The target was the regulatory protein ArsR from Fluviicola.

Target sequence: MGAKKKHIFKHETNRNAELGLIVSASARIEILEYLDNHQIMNIPMLEQFIPLHKKTLNHHVSLIERCGLIKGYYLGNTYFWSKNEDMLEEWDKIRWSFTT

Starting minibinder, 78 residues: MKLPLDSIAQFYVSMYEEAANEVLRTGTVSESALAVLSLQKINALKRIRKSSLYSKEAEDEFNAYAREVERKVEKLMQ

Computed backbone of the complex, before any changes:
């Protein structure tokens, strides 16, 4: 069966492929592990531990947010993210990629 | 507030202070605001306790500040 017939695969298989793409970049694994350890993050917090430019960090966080693993909210002018509690089983699926 | 701690611990203390100042400035206490304050307090305390310059005095000073923030926030909720 060819991998190119994406619409014929189970929802679960397509979702697992999406999660695989999320953890295919070292930067995103680092961001996810940080959030798992600290429960909340914003860009200044990530900058303390991940040596990437703000624009690059924002890009990676947006990809993670778009896949549903994290949710964002404002406190005043500062935007924060936390884990999406509806997706905790999906967090378990990607935790193998963390080094700690 | 500035405590005699290493730079990472001081950074997290500043993040808590920044969140607290924003809530107190706006007077808006939402579930999200309470969650940010609680989590940033926990993160700051973890870093204070792990600081190479740790002192009980620094921890007590931060806790006193956090209790004052909590008192003010509680007053806003009434």
């Amino acid at each position: 069966m060819g991998a190119k017939k994406k619409h014929i695969f189970k929802h679960e298989t397509n979702r697992n492929a999406e999660l695989g793409l999320i953890v295919s970049a070292s930067a995103r694994i680092e961001i996810l592990e940080y959030l798992d350890n600290h429960q909340i993050m914003n860009i200044p917090m990530l900058e303390q531990f991940i040596p990437l430019h703000k624009k690059t960090l924002n890009h990676h966080v947006s990809l993670i947010e778009r896949c549903g693993l994290i949710k964002g909210y404002y406190l005043g002018n500062t935007y924060f993210w936390s884990k999406n509690e509806d997706m905790l089983e999906e967090w378990d699926k990607i935790r193998w990629s963390f080094t700690t | 507030m500035k405590l005699p701690l290493d730079s990472i611990a001081q950074f997290y203390v500043s993040m808590y202070e920044e969140a607290a100042n924003e809530v107190l400035r706006t007077g808006t206490v939402s579930e999200s605001a309470l969650a940010v304050l609680s989590l940033q307090k926990i993160n700051a305390l973890k870093r204070i306790r792990k600081s190479s310059l740790y002192s009980k005095e620094a921890e007590d000073e931060f806790n006193a500040y956090a209790r004052e923030v909590e008192r003010k926030v509680e007053k806003l909720m009434q």

All structures and binding outcomes here were computed, and none was measured.

Round 1 tried V36M, and the variant's predicted hold on the target was looser than that of the parent sequence, meaning the best design so far. On binder helix 2, V36 had nestled against target I40, Y73, L75 and F80. With methionine there, the binder could not be placed reliably, suggesting that the longer chain did not fit this hydrophobic cluster. The edit was dropped.

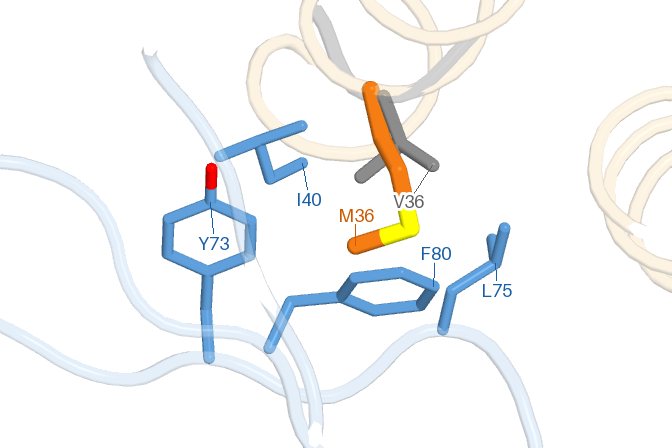
V36M overlaid on the parent pose near target I40, Y73, L75 and F80, with the old side chain gray, the new one orange and target residues blue. These views use one predicted model apiece and draw its polar contacts as dashes; a bond that most other predictions lack is treated as absent in the text.

In round 2, modelled binding with N43M worsened, and the parent sequence stood. N43, also on helix 2, had rested against target H38 and hydrogen-bonded to its backbone. The variant had no dependable pose, perhaps because a longer, nonpolar side chain was a poor substitute for a compact amide so near the target backbone.

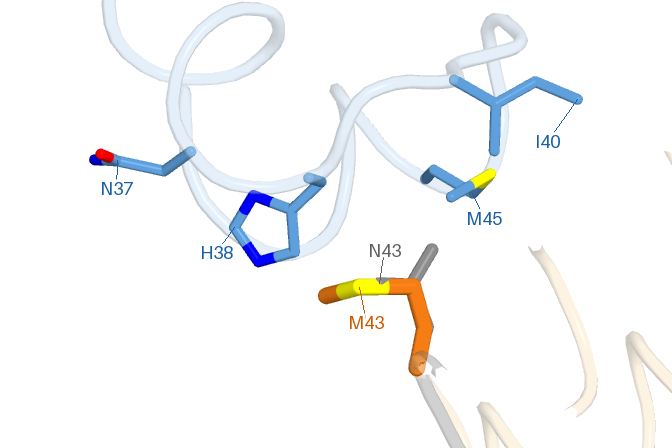
N43M overlaid on the parent pose, with target N37, H38, I40 and M45.

Once Y12L+M15N was introduced in round 3, the binder was predicted to bind more loosely. On helix 1, Y12 had hydrogen-bonded to target Y34 and leaned on target H38 and F49, while M15 had met target M45. No clear binding mode emerged, and the pair was discarded. Losing either the aromatic ring or the nonpolar methionine could have been responsible.

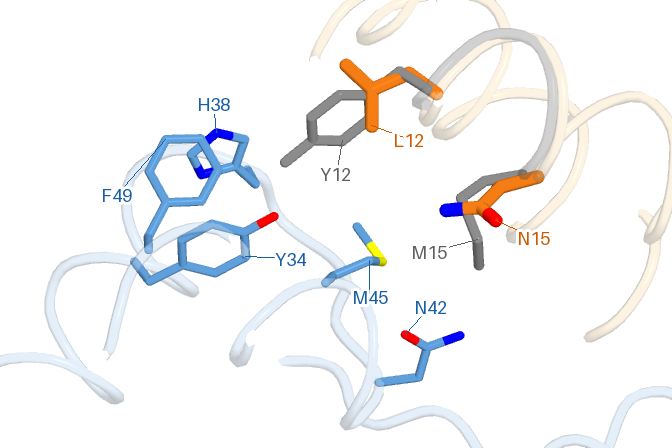
Y12L+M15N overlaid on the parent pose, with target Y34, H38, M45 and F49.

Round 4 tested K46N, and against the parent sequence its computed hold was far firmer. On helix 2, K46 had only grazed target N37, and N46 only grazed target Q39. Elsewhere, binder S32 exchanged packing against target Y73 for a hydrogen bond to the target Y74 backbone, and binder A35 and I42 gained contact with target Y73 and Q39, respectively. Binder N43 lost its bond to the target H38 backbone. Removing the long, charged lysine may have let the helix settle more favorably. K46N was carried forward.

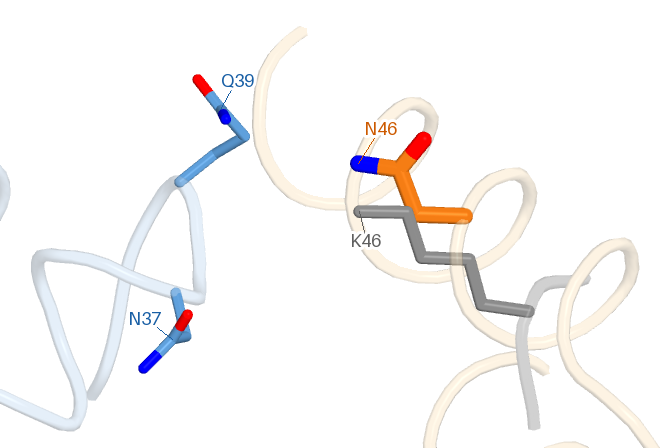
K46N beside target N37 and Q39.

In round 5, predicted binding with Y12S+L39H worsened sharply, and neither edit was kept. Binder Y12 had hydrogen-bonded to target Y34 and H38 and lain against target H38, M45 and F49. L39, on helix 2, had covered target Q39 and I40. The variant's placement was uncertain. Serine removed a large packing surface and histidine put a polar ring in place of an aliphatic chain, so either could have hurt.

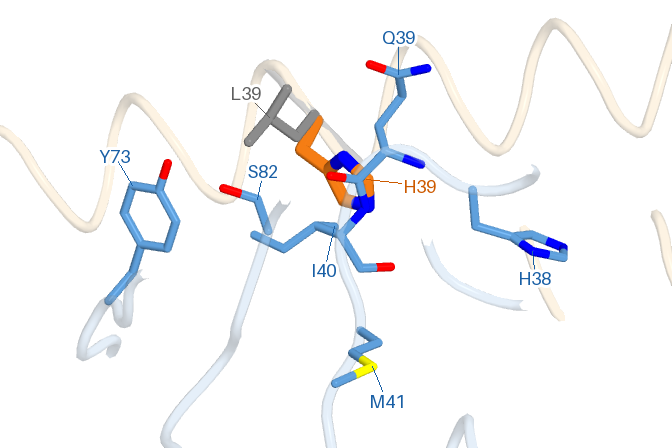
L39H overlaid on the parent pose, with target H38, Q39, I40 and M41.

With Y12F+V36I in place for round 6, the binder was expected to bind more loosely. F12 preserved the packing against target H38, M45 and F49 but, lacking the hydroxyl, lost the hydrogen bonds. I36 met the same target residues as valine, while binder S32 slipped from its bond with the target Y74 backbone back to contact with Y73. The cost could have come from the lost bonds or from isoleucine's extra bulk. The parent sequence was retained.

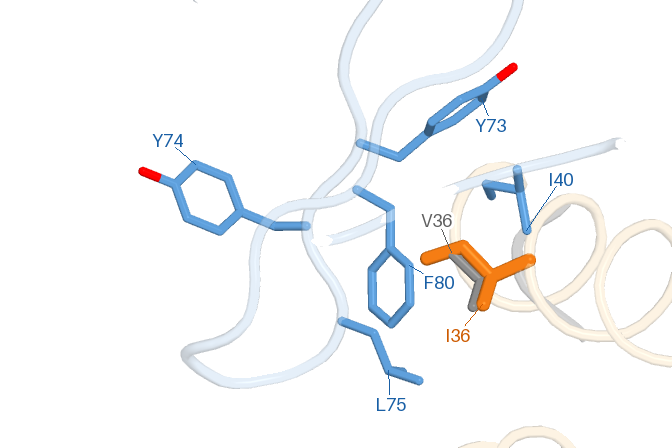
V36I among target I40, Y73, Y74, L75 and F80.

Round 7 repeated V36M, now alongside N46, and its modelled hold was far looser than the parent sequence's. Valine's seat among target I40, Y73, L75 and F80 again gave way to an unresolved pose. The earlier rearrangement had apparently made no room for methionine, which was set aside.

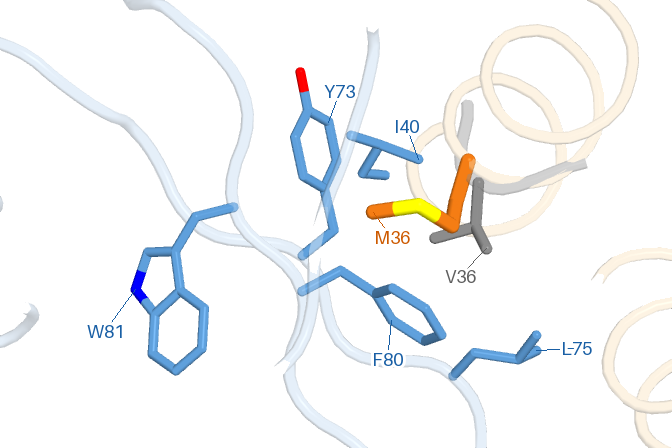
V36M overlaid on the parent pose, with target I40, Y73, L75, F80 and W81.

In round 8, computed binding with S32L worsened greatly, and serine stayed. S32 had hydrogen-bonded to the backbone of target Y74, part of a strand. Leucine's side chain could not make that bond and needed more space, which may explain why no convincing complex was found.

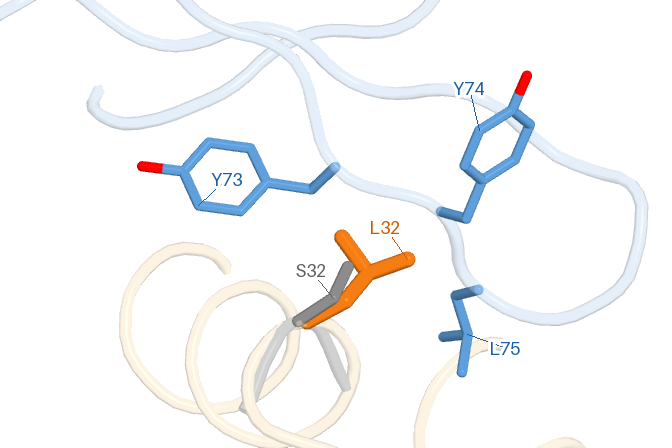
S32L overlaid on the parent pose, with target Y73, Y74 and L75.

Once T28D was made in round 9, the binder was predicted to bind more tightly. T28, in a binder loop, had made no consistent contact, and D28 merely brushed target L75 and G76. So faint a contact did not explain the gain, though an effect on loop shape or charge was possible. T28D joined K46N in the parent sequence.

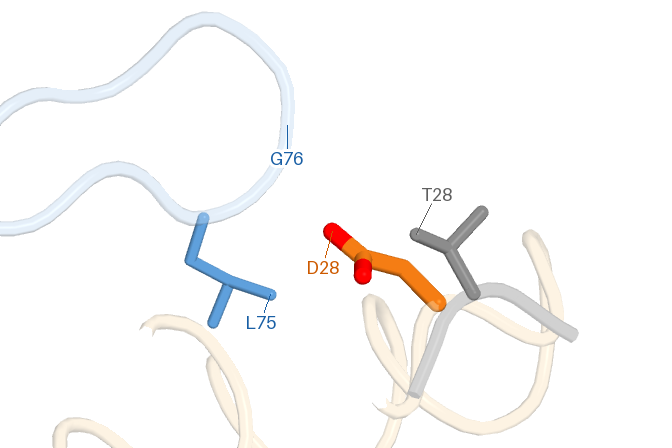
T28D near target L75 and G76.

Round 10 brought R47N, whose predicted hold was firmer when judged against the parent sequence. R47 on helix 2 had hydrogen-bonded to target H38, whereas N47 scarcely reached it. The contacts alone did not account for this, but as at position 46, a long, positive side chain may have been a burden at the interface's edge. R47N was kept.

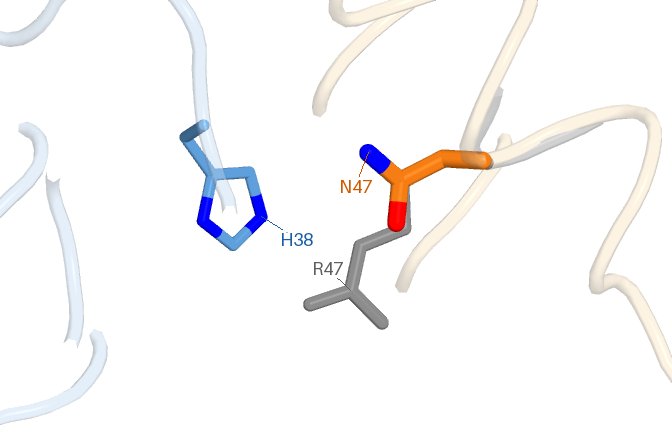
R47N beside target H38.

In round 11, modelled binding with M15E worsened markedly, and the edit was rejected. Binder M15 had pressed against target M45, but E15 found no lasting partner and the pose shifted. Glutamate's charge was probably costly to bury against a methionine, a reading consistent with the decline when polar asparagine occupied this position in round 3.

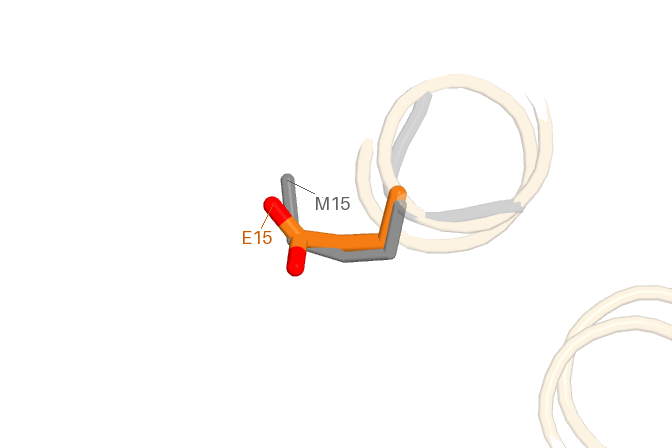
M15E with the old binder overlaid on the new pose and no target residue near enough to draw.

After V23I+N43R went in for round 12, the binder was computed to bind far more loosely. V23 on helix 1 had touched target L75. Binder N43 by then lay against target H38 and Q39 and hydrogen-bonded to the backbone of target Q39 and I40. The variant lacked a trustworthy pose and was dropped. Arginine, like methionine earlier, may have been too long for that spot, although V23I could also have contributed.

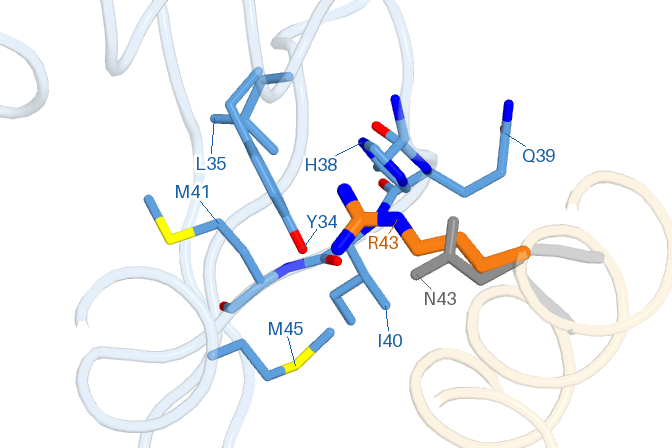
N43R overlaid on the parent pose, with target Y34, H38, Q39, I40 and M45.

Round 13 tested V36D, and its expected hold was far looser than that of the parent sequence, which remained in place. Valine's contacts with target I40, Y73, L75 and F80 were replaced by no well-defined arrangement. Aspartate was close to valine in size, so the likelier problem was a charge in nonpolar surroundings.

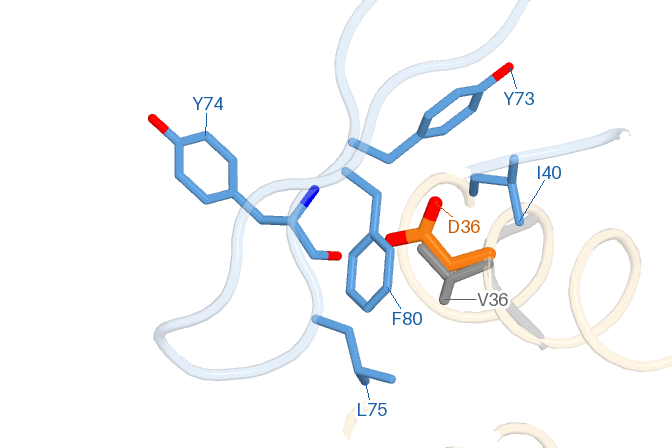
V36D overlaid on the parent pose, with target I40, Y73, L75 and F80.

In round 14, predicted binding with Y12F+A35K improved, and both edits entered the parent sequence. F12 gave up the hydrogen bonds to target Y34 and H38 but added target M41 to its packing partners H38, M45 and F49. On helix 2, K35 lay against target Y73, as alanine had. The phenyl ring may have seated better, or lysine's long stem may have covered more of the tyrosine, but neither edit was tested alone. The hydroxyl appeared dispensable here, casting some suspicion on V36I in round 6, although the backgrounds differed.

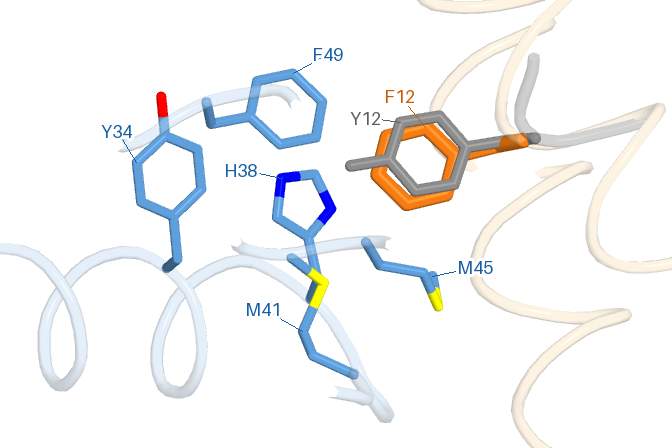
Y12F among target Y34, H38, M41, M45 and F49.

With I42Y installed in round 15, the binder was modelled to bind about as before. I42 on helix 2 had sat against target Q39, which Y42 only skimmed. That contact seemed to matter little, and isoleucine was retained.

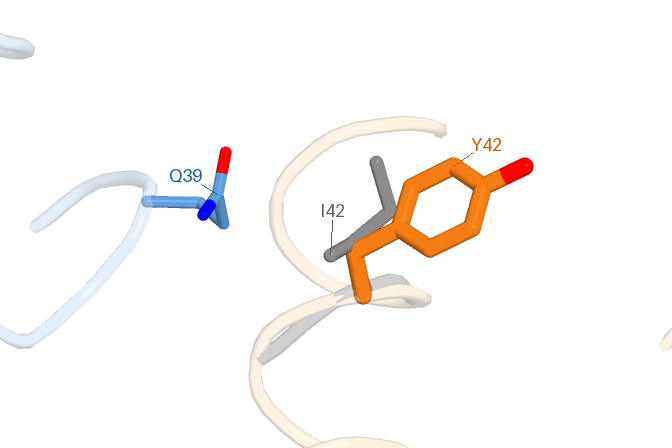
I42Y beside target Q39.

Round 16 tried L39R, and compared with the parent sequence its predicted hold was far looser. L39 had fitted against target Q39 and I40, while the arginine variant could not be positioned with confidence. A long, charged chain probably disrupted this close packing, and the edit was not kept.

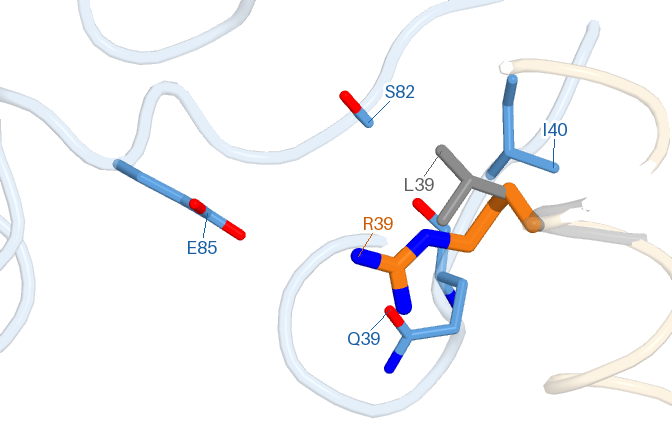
L39R overlaid on the parent pose, with target Q39, I40, S82 and E85.

In round 17, computed binding with D28Y+L39V worsened steeply, leaving the parent sequence unchanged. Y28 lost the loop's light touch on target L75 and G76, while V39 still met target Q39 and I40. Binder F12 lost target M45, binder K35 lost target Y73, and binder S32 traded its bond to the target Y74 backbone for contact with Y73. New contacts from binder I8 to target F49 and binder E22 to target G76 evidently did not compensate. Either the shorter valine or the altered loop could have unsettled the interface.

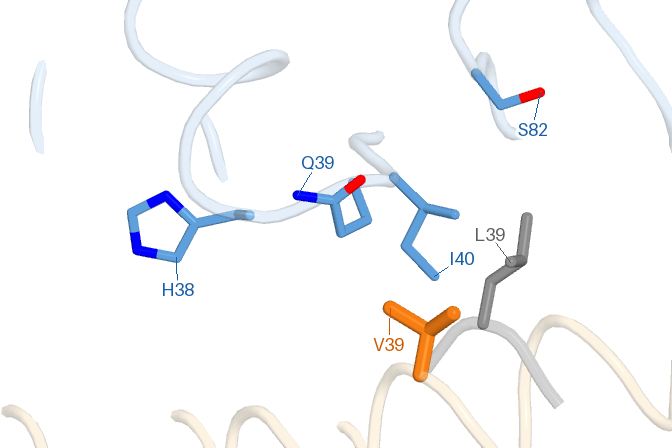
L39V near target H38, Q39, I40 and S82.

The best design overall carried Y12F+T28D+A35K+K46N+R47N. It was predicted to bind far better than the start, with a confidently modelled interface.

Final sequence: MKLPLDSIAQFFVSMYEEAANEVLRTGDVSESALKVLSLQKINALNNIRKSSLYSKEAEDEFNAYAREVERKVEKLMQ

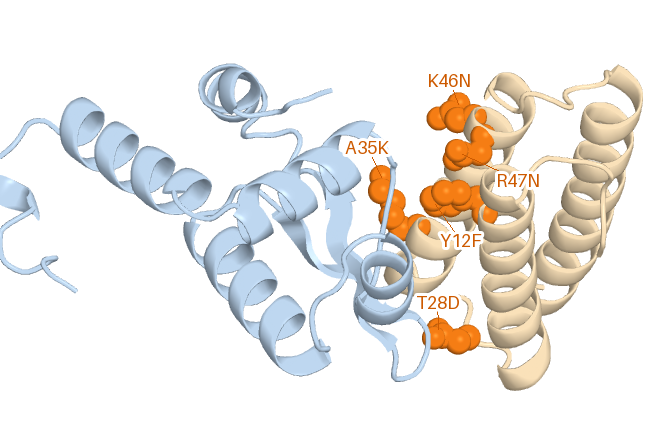
The whole final complex, with the target pale blue, the binder pale orange and side chains that differ from the start as orange spheres.

The predictions favored a binder with closely fitted nonpolar side chains on helix 2: a small valine at 36 against target I40, Y73, L75 and F80, and leucine at 39 against target Q39 and I40. On either side, they favored short polar residues able to bond to the target backbone, with binder S32 reaching target Y74 and binder N43 reaching target Q39 and I40. On helix 1, they favored an aromatic ring at 12 and methionine at 15 around target M45, with F12 doing best in combination with binder K35. Binder F11, E22, V23 and Q40 completed the interface but were never varied alone.

At the binder's periphery, the predictions preferred aspartate at 28 and asparagine over long, positive residues at 46 and 47, while 42 tolerated tyrosine. They argued against extra length or negative charge at 36, arginine at 39, glutamate at 15, and bulkier replacements for the backbone-bonding residues at 32 and 43.